# A Nanobody on the Ser65 Helix of an Anti-Sigma Factor Antagonist

The surface covered by this binder is mostly greasy, with a few polar and acidic points. The target is a bacterial anti-sigma factor antagonist, a type of protein that frees a sigma factor by engaging the anti-sigma factor that holds it. The binder is a nanobody, a single antibody domain that reaches its target mainly through three loops, CDR1, CDR2 and CDR3. Structures and outcomes alike were computed; no assay was run.

Target sequence: MGAILNTTAFVSDKVQTNGDISVIKVKGYLDATTSEELDSKIDEMLKAKHFNIIVDLHEVEYVSSMGWGVFLSKIRDVRMNDGDLKLARMQPDVYEVYRVLEFELFLKSYDTLAEAIAGFSRNGHAIS

Starting nanobody: QVQLVESGGGLVQAGGSLRLSCAASGSTFSIFMMGWYRQAPGKQRDFLAVILNQGIPMYADSVKGRFTISRDNAKNTAYLQMNSLKVEDTAVYYCAAVQLYRGVDRYWGQGTQVTVSS

Predicted structure:
Amino acid sequence: MGAILNTTAFVSDKVQTNGDISVIKVKGYLDATTSEELDSKIDEMLKAKHFNIIVDLHEVEYVSSMGWGVFLSKIRDVRMNDGDLKLARMQPDVYEVYRVLEFELFLKSYDTLAEAIAGFSRNGHAIS
Amino acid sequence: QVQLVESGGGLVQAGGSLRLSCAASGSTFSIFMMGWYRQAPGKQRDFLAVILNQGIPMYADSVKGRFTISRDNAKNTAYLQMNSLKVEDTAVYYCAAVQLYRGVDRYWGQGTQVTVSS
Repeated sequence: MGAILNTTAFVSDKVQTNGDISVIKVKGYLDATTSEELDSKIDEMLKAKHFNIIVDLHEVEYVSSMGWGVFLSKIRDVRMNDGDLKLARMQPDVYEVYRVLEFELFLKSYDTLAEAIAGFSRNGHAIS
Repeated sequence: QVQLVESGGGLVQAGGSLRLSCAASGSTFSIFMMGWYRQAPGKQRDFLAVILNQGIPMYADSVKGRFTISRDNAKNTAYLQMNSLKVEDTAVYYCAAVQLYRGVDRYWGQGTQVTVSS
């Protein structure tokens, strides 16, 4: 929060492949502009046949409706390719929105990256 | 602050349809995600559907395929089209507006009764 922290989110290029798993690190705010950047990054990964994706939200202070929309719109395409899009390390305020809006029905979230990575051992196209 | 008024509830036969409306006033409608919930006597309030600012809808499994959420930002109104109604859908239906500005703020309507008869 606050002007000194810059209101733009960062989409990290640090993609960690552990087998078929890719990690996108995001920083700051997922607003309309930065959500478009994240959307493009996920499209980039899908084109490169990376269908097991973790979005690391550890340094994300705020997710706008547009940011949630990216996750919710991309999950269908990812799962149609036998993958999954998993969220990890949400800060408390972001997690509260996730719970209040019942997004846990559609998106899986994990407290740690290790747990999110372990989640792929169940088969990436699981309906849950 | 936003004020929400639900309408369109009533008595309907099983298999029938109803369209609920949620009219918003007192704030810019386009900044809200809009949701529909219901509460039957003696039960917890259940999530049914949410529609994001940009129009992406999401549904609980229990109503997917039968209910459709939509919004008309020009009319400051969200809708829930309910088809193939069952007696189990009998409940008070609530709309909610959710603002994600500096946290999460939820605003509830007073509810509208839906009664589905066999």

Residues are numbered sequentially along each chain as shown, not by an antibody scheme.

On the target, helical residues Ser65, Met66, Gly69 and Leu72 formed one side of the site, and Val97, Val100, Leu101, Leu105 and Phe106 formed much of the other. Tyr62 and Glu102 lay in loops. In the starting model, the binder's CDR2 ran over the first group, while CDR3 met Tyr62, Val97, Val100 and Leu101. Met33 in CDR1 touched Ser65 and Leu101, and the framework residue Phe47 rested against Glu102 and Leu105.

Each mutant below was compared with the parent, meaning the best design up to that point. Its changes are set out before its outcome, which leaves room for a guess.

## CDR2 over Ser65, Gly69 and Leu72

The first mutant carried Q54Y. In the parent, the side chain of Gln54 in CDR2 hydrogen-bonded to both the backbone and the side chain of target Ser65, and it also lay against Met66. The change put a bulky aromatic ring in place of a slim amide. Predicted affinity decreased, and the parent stayed as it was. The model gave no reliable placement for Tyr54, so its contacts cannot be read; the ring may simply have been too large for a spot that suited the amide.

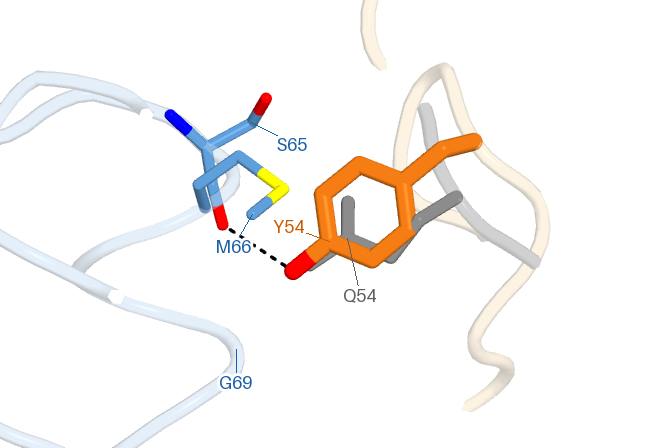
Close-up of Q54Y, with the old side chain in gray, the new one in orange and target residues Ser65, Met66 and Gly69 in blue. Here and below, any dashes link polar atoms that lie close in one sampled model; only those that persist from model to model count as bonds in the text.

The next mutant, Q54N, changed the same residue but kept the amide, on a side chain one carbon shorter. The contacts at stake were again the hydrogen bonds to Ser65 and the packing against Met66. Predicted affinity decreased here too, and the change was dropped. Asn54 could not be placed with confidence, but its shorter reach offers a plausible reason.

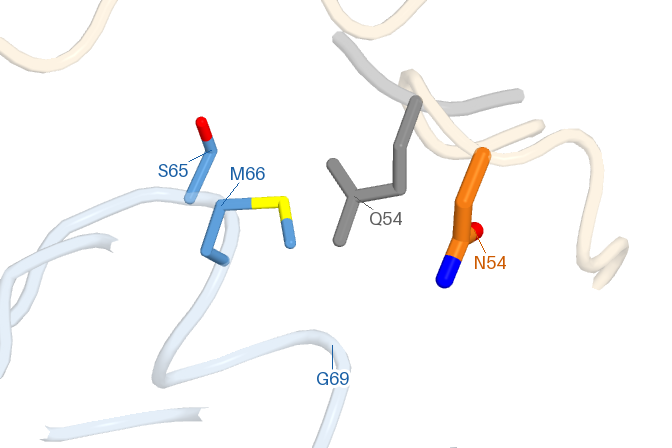
Close-up of Q54N beside target residues Ser65, Met66 and Gly69.

L52I followed, also in CDR2. Leu52 lay against target Leu72, a contact between two nonpolar side chains. Isoleucine has the same size and greasiness but branches closer to the backbone. The mutant lost predicted affinity, and leucine was kept. With no dependable position for Ile52, the contacts do not explain the result; the difference in shape is the only obvious candidate.

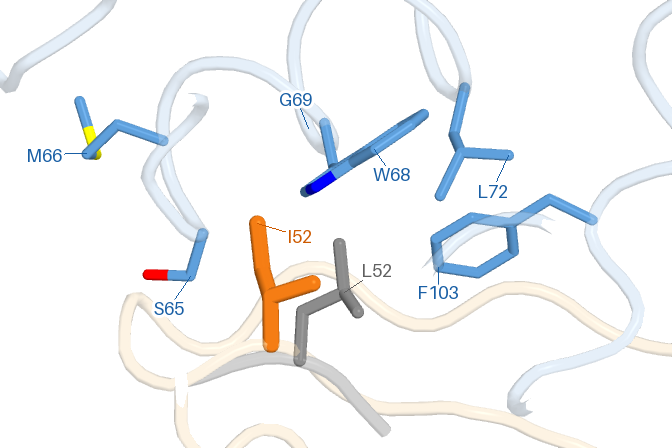
Close-up of L52I, with target residues Ser65, Met66, Trp68, Gly69, Leu72 and Phe103.

A triple mutant then combined Q54H + I56S + M58L, all in CDR2. Gln54 held its hydrogen bonds to Ser65, Ile56 packed against Gly69, and Met58 covered Leu72 and Phe106. Predicted affinity fell sharply, and none of the three changes was carried forward. None of the new side chains had a trustworthy pose. Replacing greasy Ile56 with polar serine may have cost nonpolar contact, but the three effects cannot be separated.

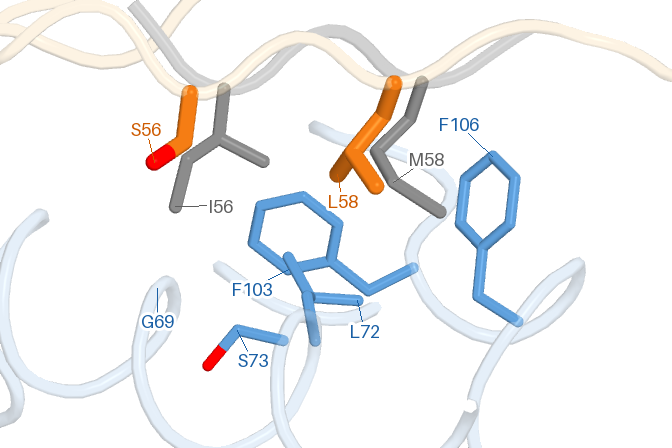
Close-up of I56S and M58L from the triple mutant, near target residues Gly69, Leu72, Ser73, Phe103 and Phe106.

## The end of CDR3 against Val100

V104A trimmed a CDR3 side chain that packed on target Val100. Alanine is still nonpolar but smaller, so the change risked giving up contact. Predicted affinity increased, and V104A entered the parent. Ala104 now touched Val97 as well as Val100, and Leu52 gained a contact with Phe103. The smaller side chain may have allowed a closer fit.

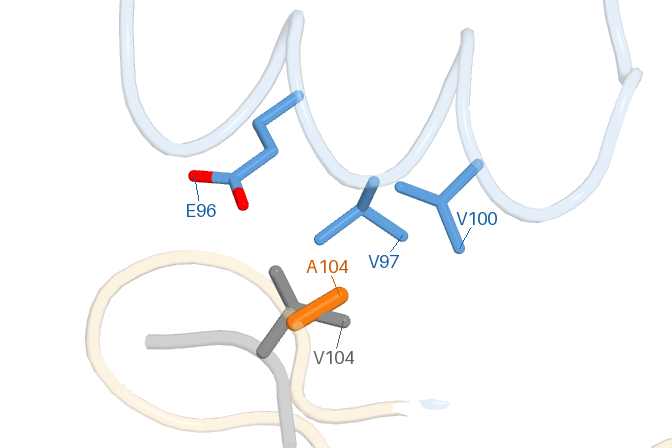
Close-up of V104A facing target residues Glu96, Val97 and Val100.

R106K exchanged one positively charged side chain for another near the end of CDR3. Arg106 hydrogen-bonded to the backbone of target Val100 and packed against that residue. The exchange increased predicted affinity, and Lys106 joined Ala104 in the parent. Lysine kept both contacts, while Tyr37 in the framework newly packed on Glu102. Keeping the positive charge probably preserved the local chemistry, though the listed contacts do not fully explain the gain.

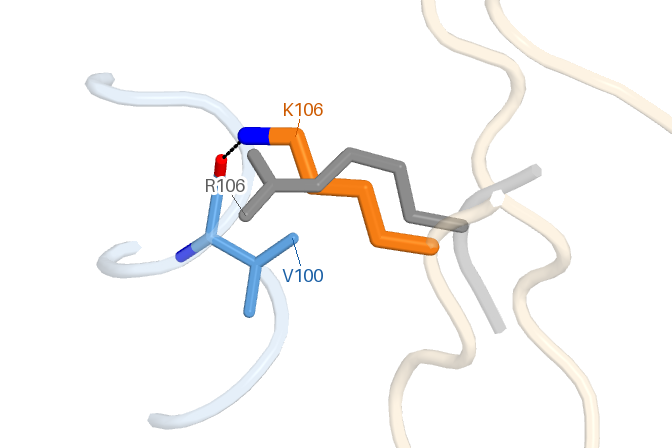
Close-up of R106K at target residue Val100.

## Leu52 and its partners across the groove

The double mutant L52I + K106I altered both sides of the interface. In the updated parent, Leu52 packed on Trp68, Leu72 and Phe103, and Lys106 made its hydrogen bond to the backbone of Val100. Predicted affinity dropped steeply, so both parental residues stayed. Neither isoleucine could be placed reliably. Unlike lysine, Ile106 has no side-chain group able to hydrogen-bond, which may account for part of the loss.

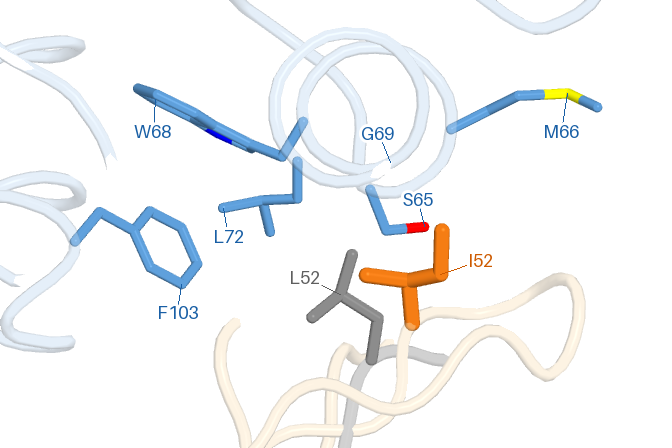
Close-up of L52I from the double mutant, with target residues Ser65, Met66, Trp68, Gly69, Leu72 and Phe103.

Another mutant joined V50L + L52I + V98K. Val50, in CDR2, only grazed Leu101 and Phe103; Leu52 had the three partners just described; Val98, in CDR3, packed on Val100 and Leu101. The result was a large decrease in predicted affinity, and the parent was unchanged. Lys98 hydrogen-bonded to the backbone of Leu101 and still packed on that residue, and Met33 and Leu100 picked up some new contacts. Yet Ile52 made only slight contact with Gly69 and Leu72, Asn53 lost its backbone hydrogen bond to Ser65 and its packing there, and Gln54 lost its bond to the Ser65 backbone. Placing a charge in a largely nonpolar area may have contributed, but the combination hides each change's share.

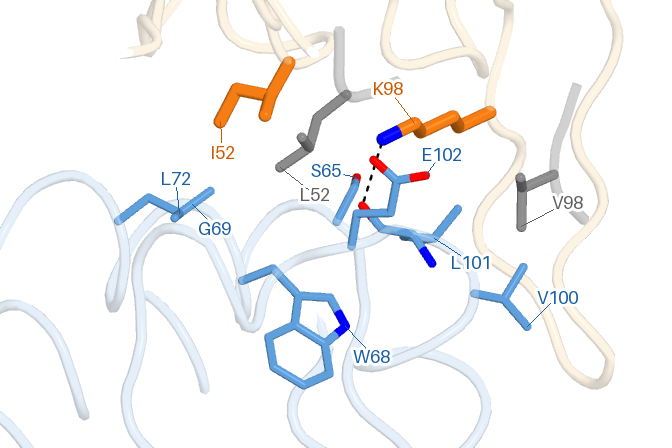
Close-up of L52I and V98K from the triple mutant, near target residues Ser65, Trp68, Gly69, Leu72, Val100, Leu101 and Glu102.

## CDR3 beside Tyr62 and Val97

L100I + Y101G changed two neighbours in CDR3. Leu100 packed on target Val97, while Tyr101 had no steady contact with the target. Predicted affinity increased, and both changes were carried forward. Ile100 packed on Tyr62 as well as Val97, and Gly101 just brushed Tyr62. Extra nonpolar contact from Ile100 could explain the gain, but the pair was tested only together.

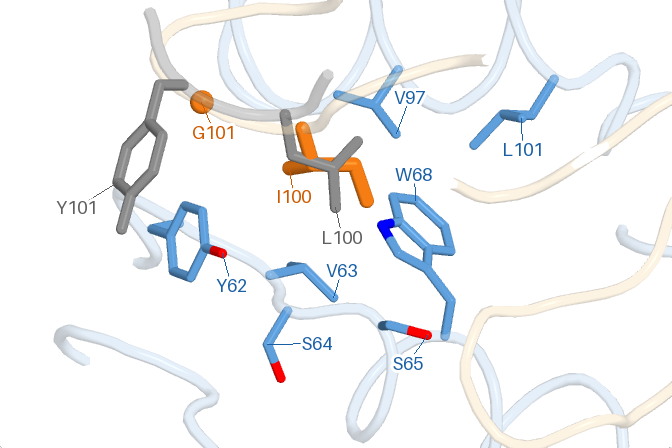
Close-up of L100I and Y101G, with target residues Tyr62, Val63, Ser64, Ser65, Trp68, Val97 and Leu101.

## CDR1 and CDR2 around Ser65

M33S + N53P + D105T spanned all three loops. Met33 packed on Ser65 and Leu101; the side chain of Asn53 hydrogen-bonded to Ser65 and packed on it; Asp105 had no steady target contact. The triple change increased predicted affinity and became part of the parent. Ser33 kept only Leu101, Pro53 still packed on Ser65 without the hydrogen bond, and Thr105 remained without a steady contact. Elsewhere, Tyr37 gained a hydrogen bond to Glu102, Ile100 added Ser65 and Leu101, and Leu52 lost Leu72. The new contacts of Tyr37 and Ile100 may have outweighed the losses, but no single change can be credited.

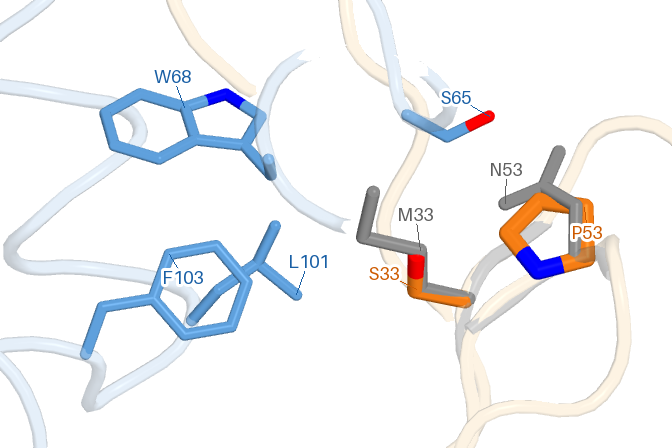
Close-up of M33S and N53P near target residues Ser65, Trp68, Leu101 and Phe103.

## Val98, Met58 and Ser33 on the greasy surface

V98F enlarged a CDR3 side chain that packed on target Val100 and Leu101. Predicted affinity stayed about level, so valine was retained. Phe98 kept both partners, but Gln54 lost its hydrogen bond to the Ser65 side chain, and Lys106 lost its hydrogen bond to the Val100 backbone and its salt bridge with Glu102. Phenylalanine is nonpolar enough for this spot, which may have offset those losses.

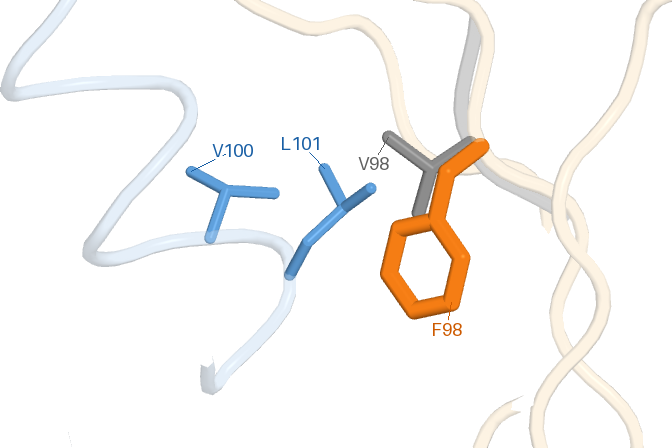
Close-up of V98F against target residues Val100 and Leu101.

M58W put a large aromatic side chain where Met58, in CDR2, packed on Leu72 and Phe106. Predicted affinity decreased, and methionine stayed. Trp58 reached the same two residues, but Leu52 lost Phe103 and Ile100 lost Ser65. The added bulk may have disturbed these neighbours.

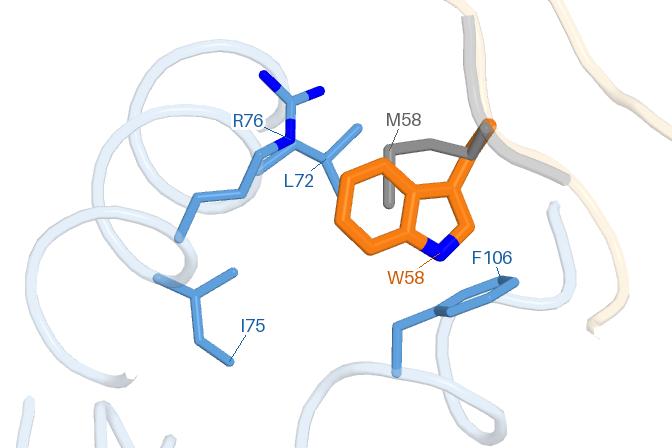
Close-up of M58W with target residues Leu72, Ile75, Arg76 and Phe106.

S33M + V98I paired a longer, greasier CDR1 side chain with a slightly larger one in CDR3. Ser33 packed on Leu101, and Val98 on Val100 and Leu101. Predicted affinity fell by a large margin, and both changes were discarded. Met33 touched more of the target, namely Ser65, Trp68, Leu101 and Phe103, and Leu52 regained Leu72 while losing Phe103. Ile98 kept only Leu101, and Tyr37 lost its hydrogen bond and packing with Glu102. Losing that polar link may have hurt, but the contacts do not account for so large a drop.

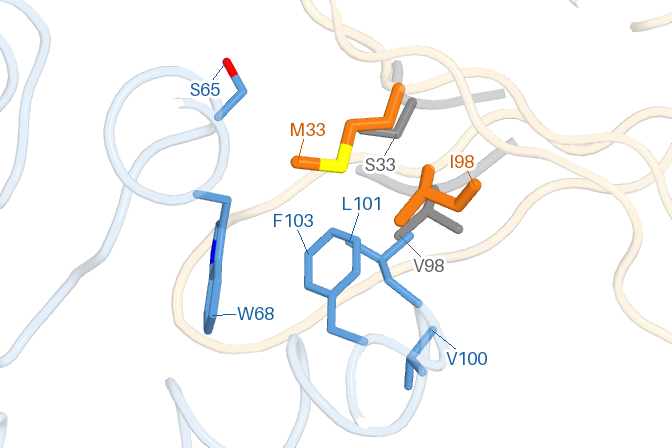
Close-up of S33M and V98I, with target residues Ser65, Trp68, Val100, Leu101 and Phe103.

## CDR3 near the acidic residues

G101W replaced the smallest side chain with the largest, at a CDR3 position that only skimmed Tyr62. There was no clear change in predicted affinity, and glycine stayed. Trp101 also did no more than skim Tyr62, so its extra aromatic surface apparently found little to hold.

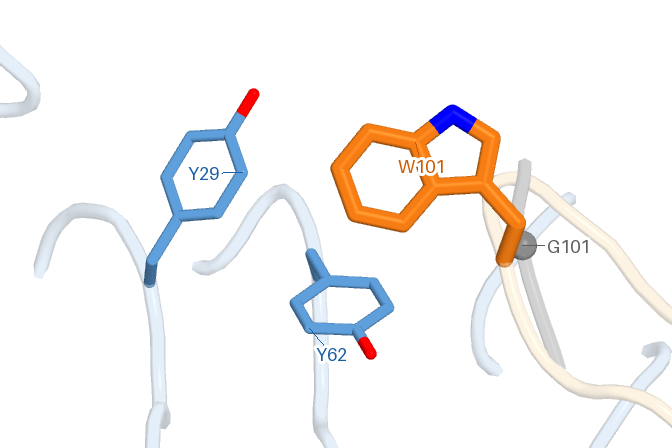
Close-up of G101W beside target residues Tyr29 and Tyr62.

G101S + R102L + G103R rewrote three consecutive CDR3 residues. Gly101 brushed Tyr62; Arg102 hydrogen-bonded to Tyr29 and formed a salt bridge with Glu61; Gly103 made light contact with Asp93, Glu96 and Val97. Predicted affinity decreased, and the parent kept its original trio. Ser101 and Leu102 made only passing contact, with Val97 and Asp93 respectively, Arg103 had no steady contact, and Ile100 lost Tyr62. Leucine cannot pair with the charge on Glu61, a likely cost, although the three changes were not separated.

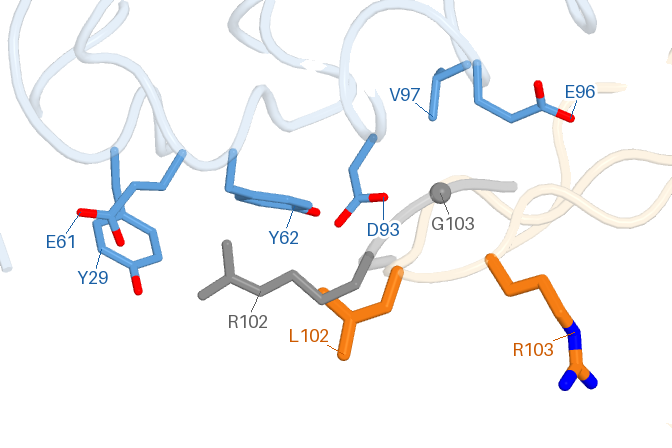
Close-up of R102L and G103R, with target residues Tyr29, Glu61, Tyr62, Asp93, Glu96 and Val97.

## Leu52 between Leu72 and Phe103

L52I was made once more, now in the improved parent, where Leu52 packed on Phe103. Predicted affinity was essentially unchanged, and leucine was kept. Ile52 packed on Leu72 instead, and Gln54 lost its hydrogen bond to the Ser65 backbone. One nonpolar contact had replaced another, which may be why the cost seen earlier did not recur.

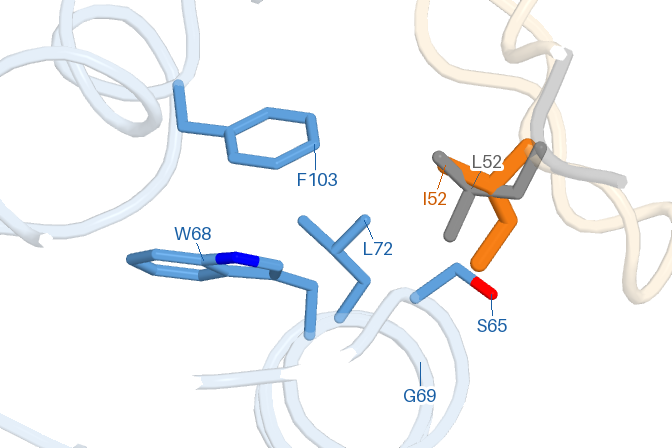
Close-up of L52I in the later parent, near target residues Ser65, Trp68, Gly69, Leu72 and Phe103.

The best design was therefore the parent carrying M33S + N53P + L100I + Y101G + V104A + D105T + R106K. Its predicted affinity was much higher than that of the starting nanobody, and its interface was modelled with confidence.

Final nanobody: QVQLVESGGGLVQAGGSLRLSCAASGSTFSIFSMGWYRQAPGKQRDFLAVILPQGIPMYADSVKGRFTISRDNAKNTAYLQMNSLKVEDTAVYYCAAVQIGRGATKYWGQGTQVTVSS

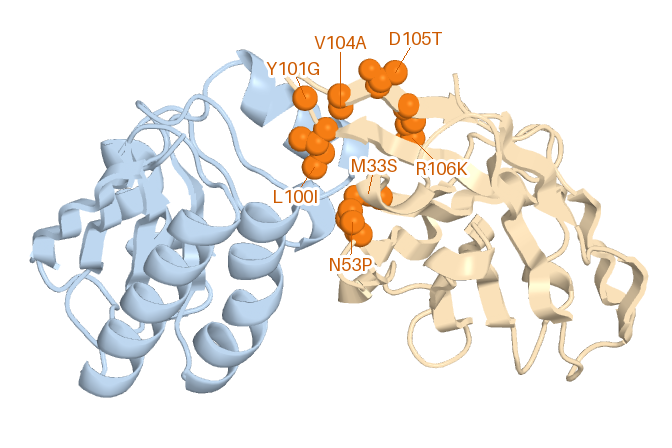
The whole final complex, with the target in pale blue, the binder in pale orange and the side chains that differ from the start shown as orange spheres.

## What this target wants from a binder

The predictions favor a greasy interface pinned by a few well-placed polar contacts. In CDR2, Gln54 is the clearest polar anchor: it bonds to Ser65, and neither tyrosine nor the shorter asparagine replaced it without loss. Around it, Met58 suits Leu72 and Phe106 better than tryptophan does, and Ile56 supplies nonpolar contact with Gly69. Leucine at 52 is the safer choice, although isoleucine cost nothing clear in the later parent.

In CDR3, position 98 calls for a nonpolar side chain facing Val100 and Leu101. Valine served well and phenylalanine was tolerated, while lysine and isoleucine appeared only in combinations that did poorly. Small Ala104 is favored beside Val97 and Val100. Lys106 is favored over arginine for its bond to the Val100 backbone, and it can also pair with Glu102. Arg102 offers a matching charge for Glu61, so a greasy residue there looks unwise. Ile100 is a good partner for Tyr62, Ser65, Val97 and Leu101, though its benefit was never separated from that of Gly101.

Ser33, Pro53 and Thr105 are favored as a set, with their individual shares unknown. From the framework, Tyr37 supports the interface at Glu102, and Phe47 at Glu102, Leu105 and Phe106. The main things to avoid are bulk at 54 or 58, loss of the polar anchors, and the assumption that more contact always helps: the mutant with Met33 touched more of the target at that position and was still predicted to bind much more weakly.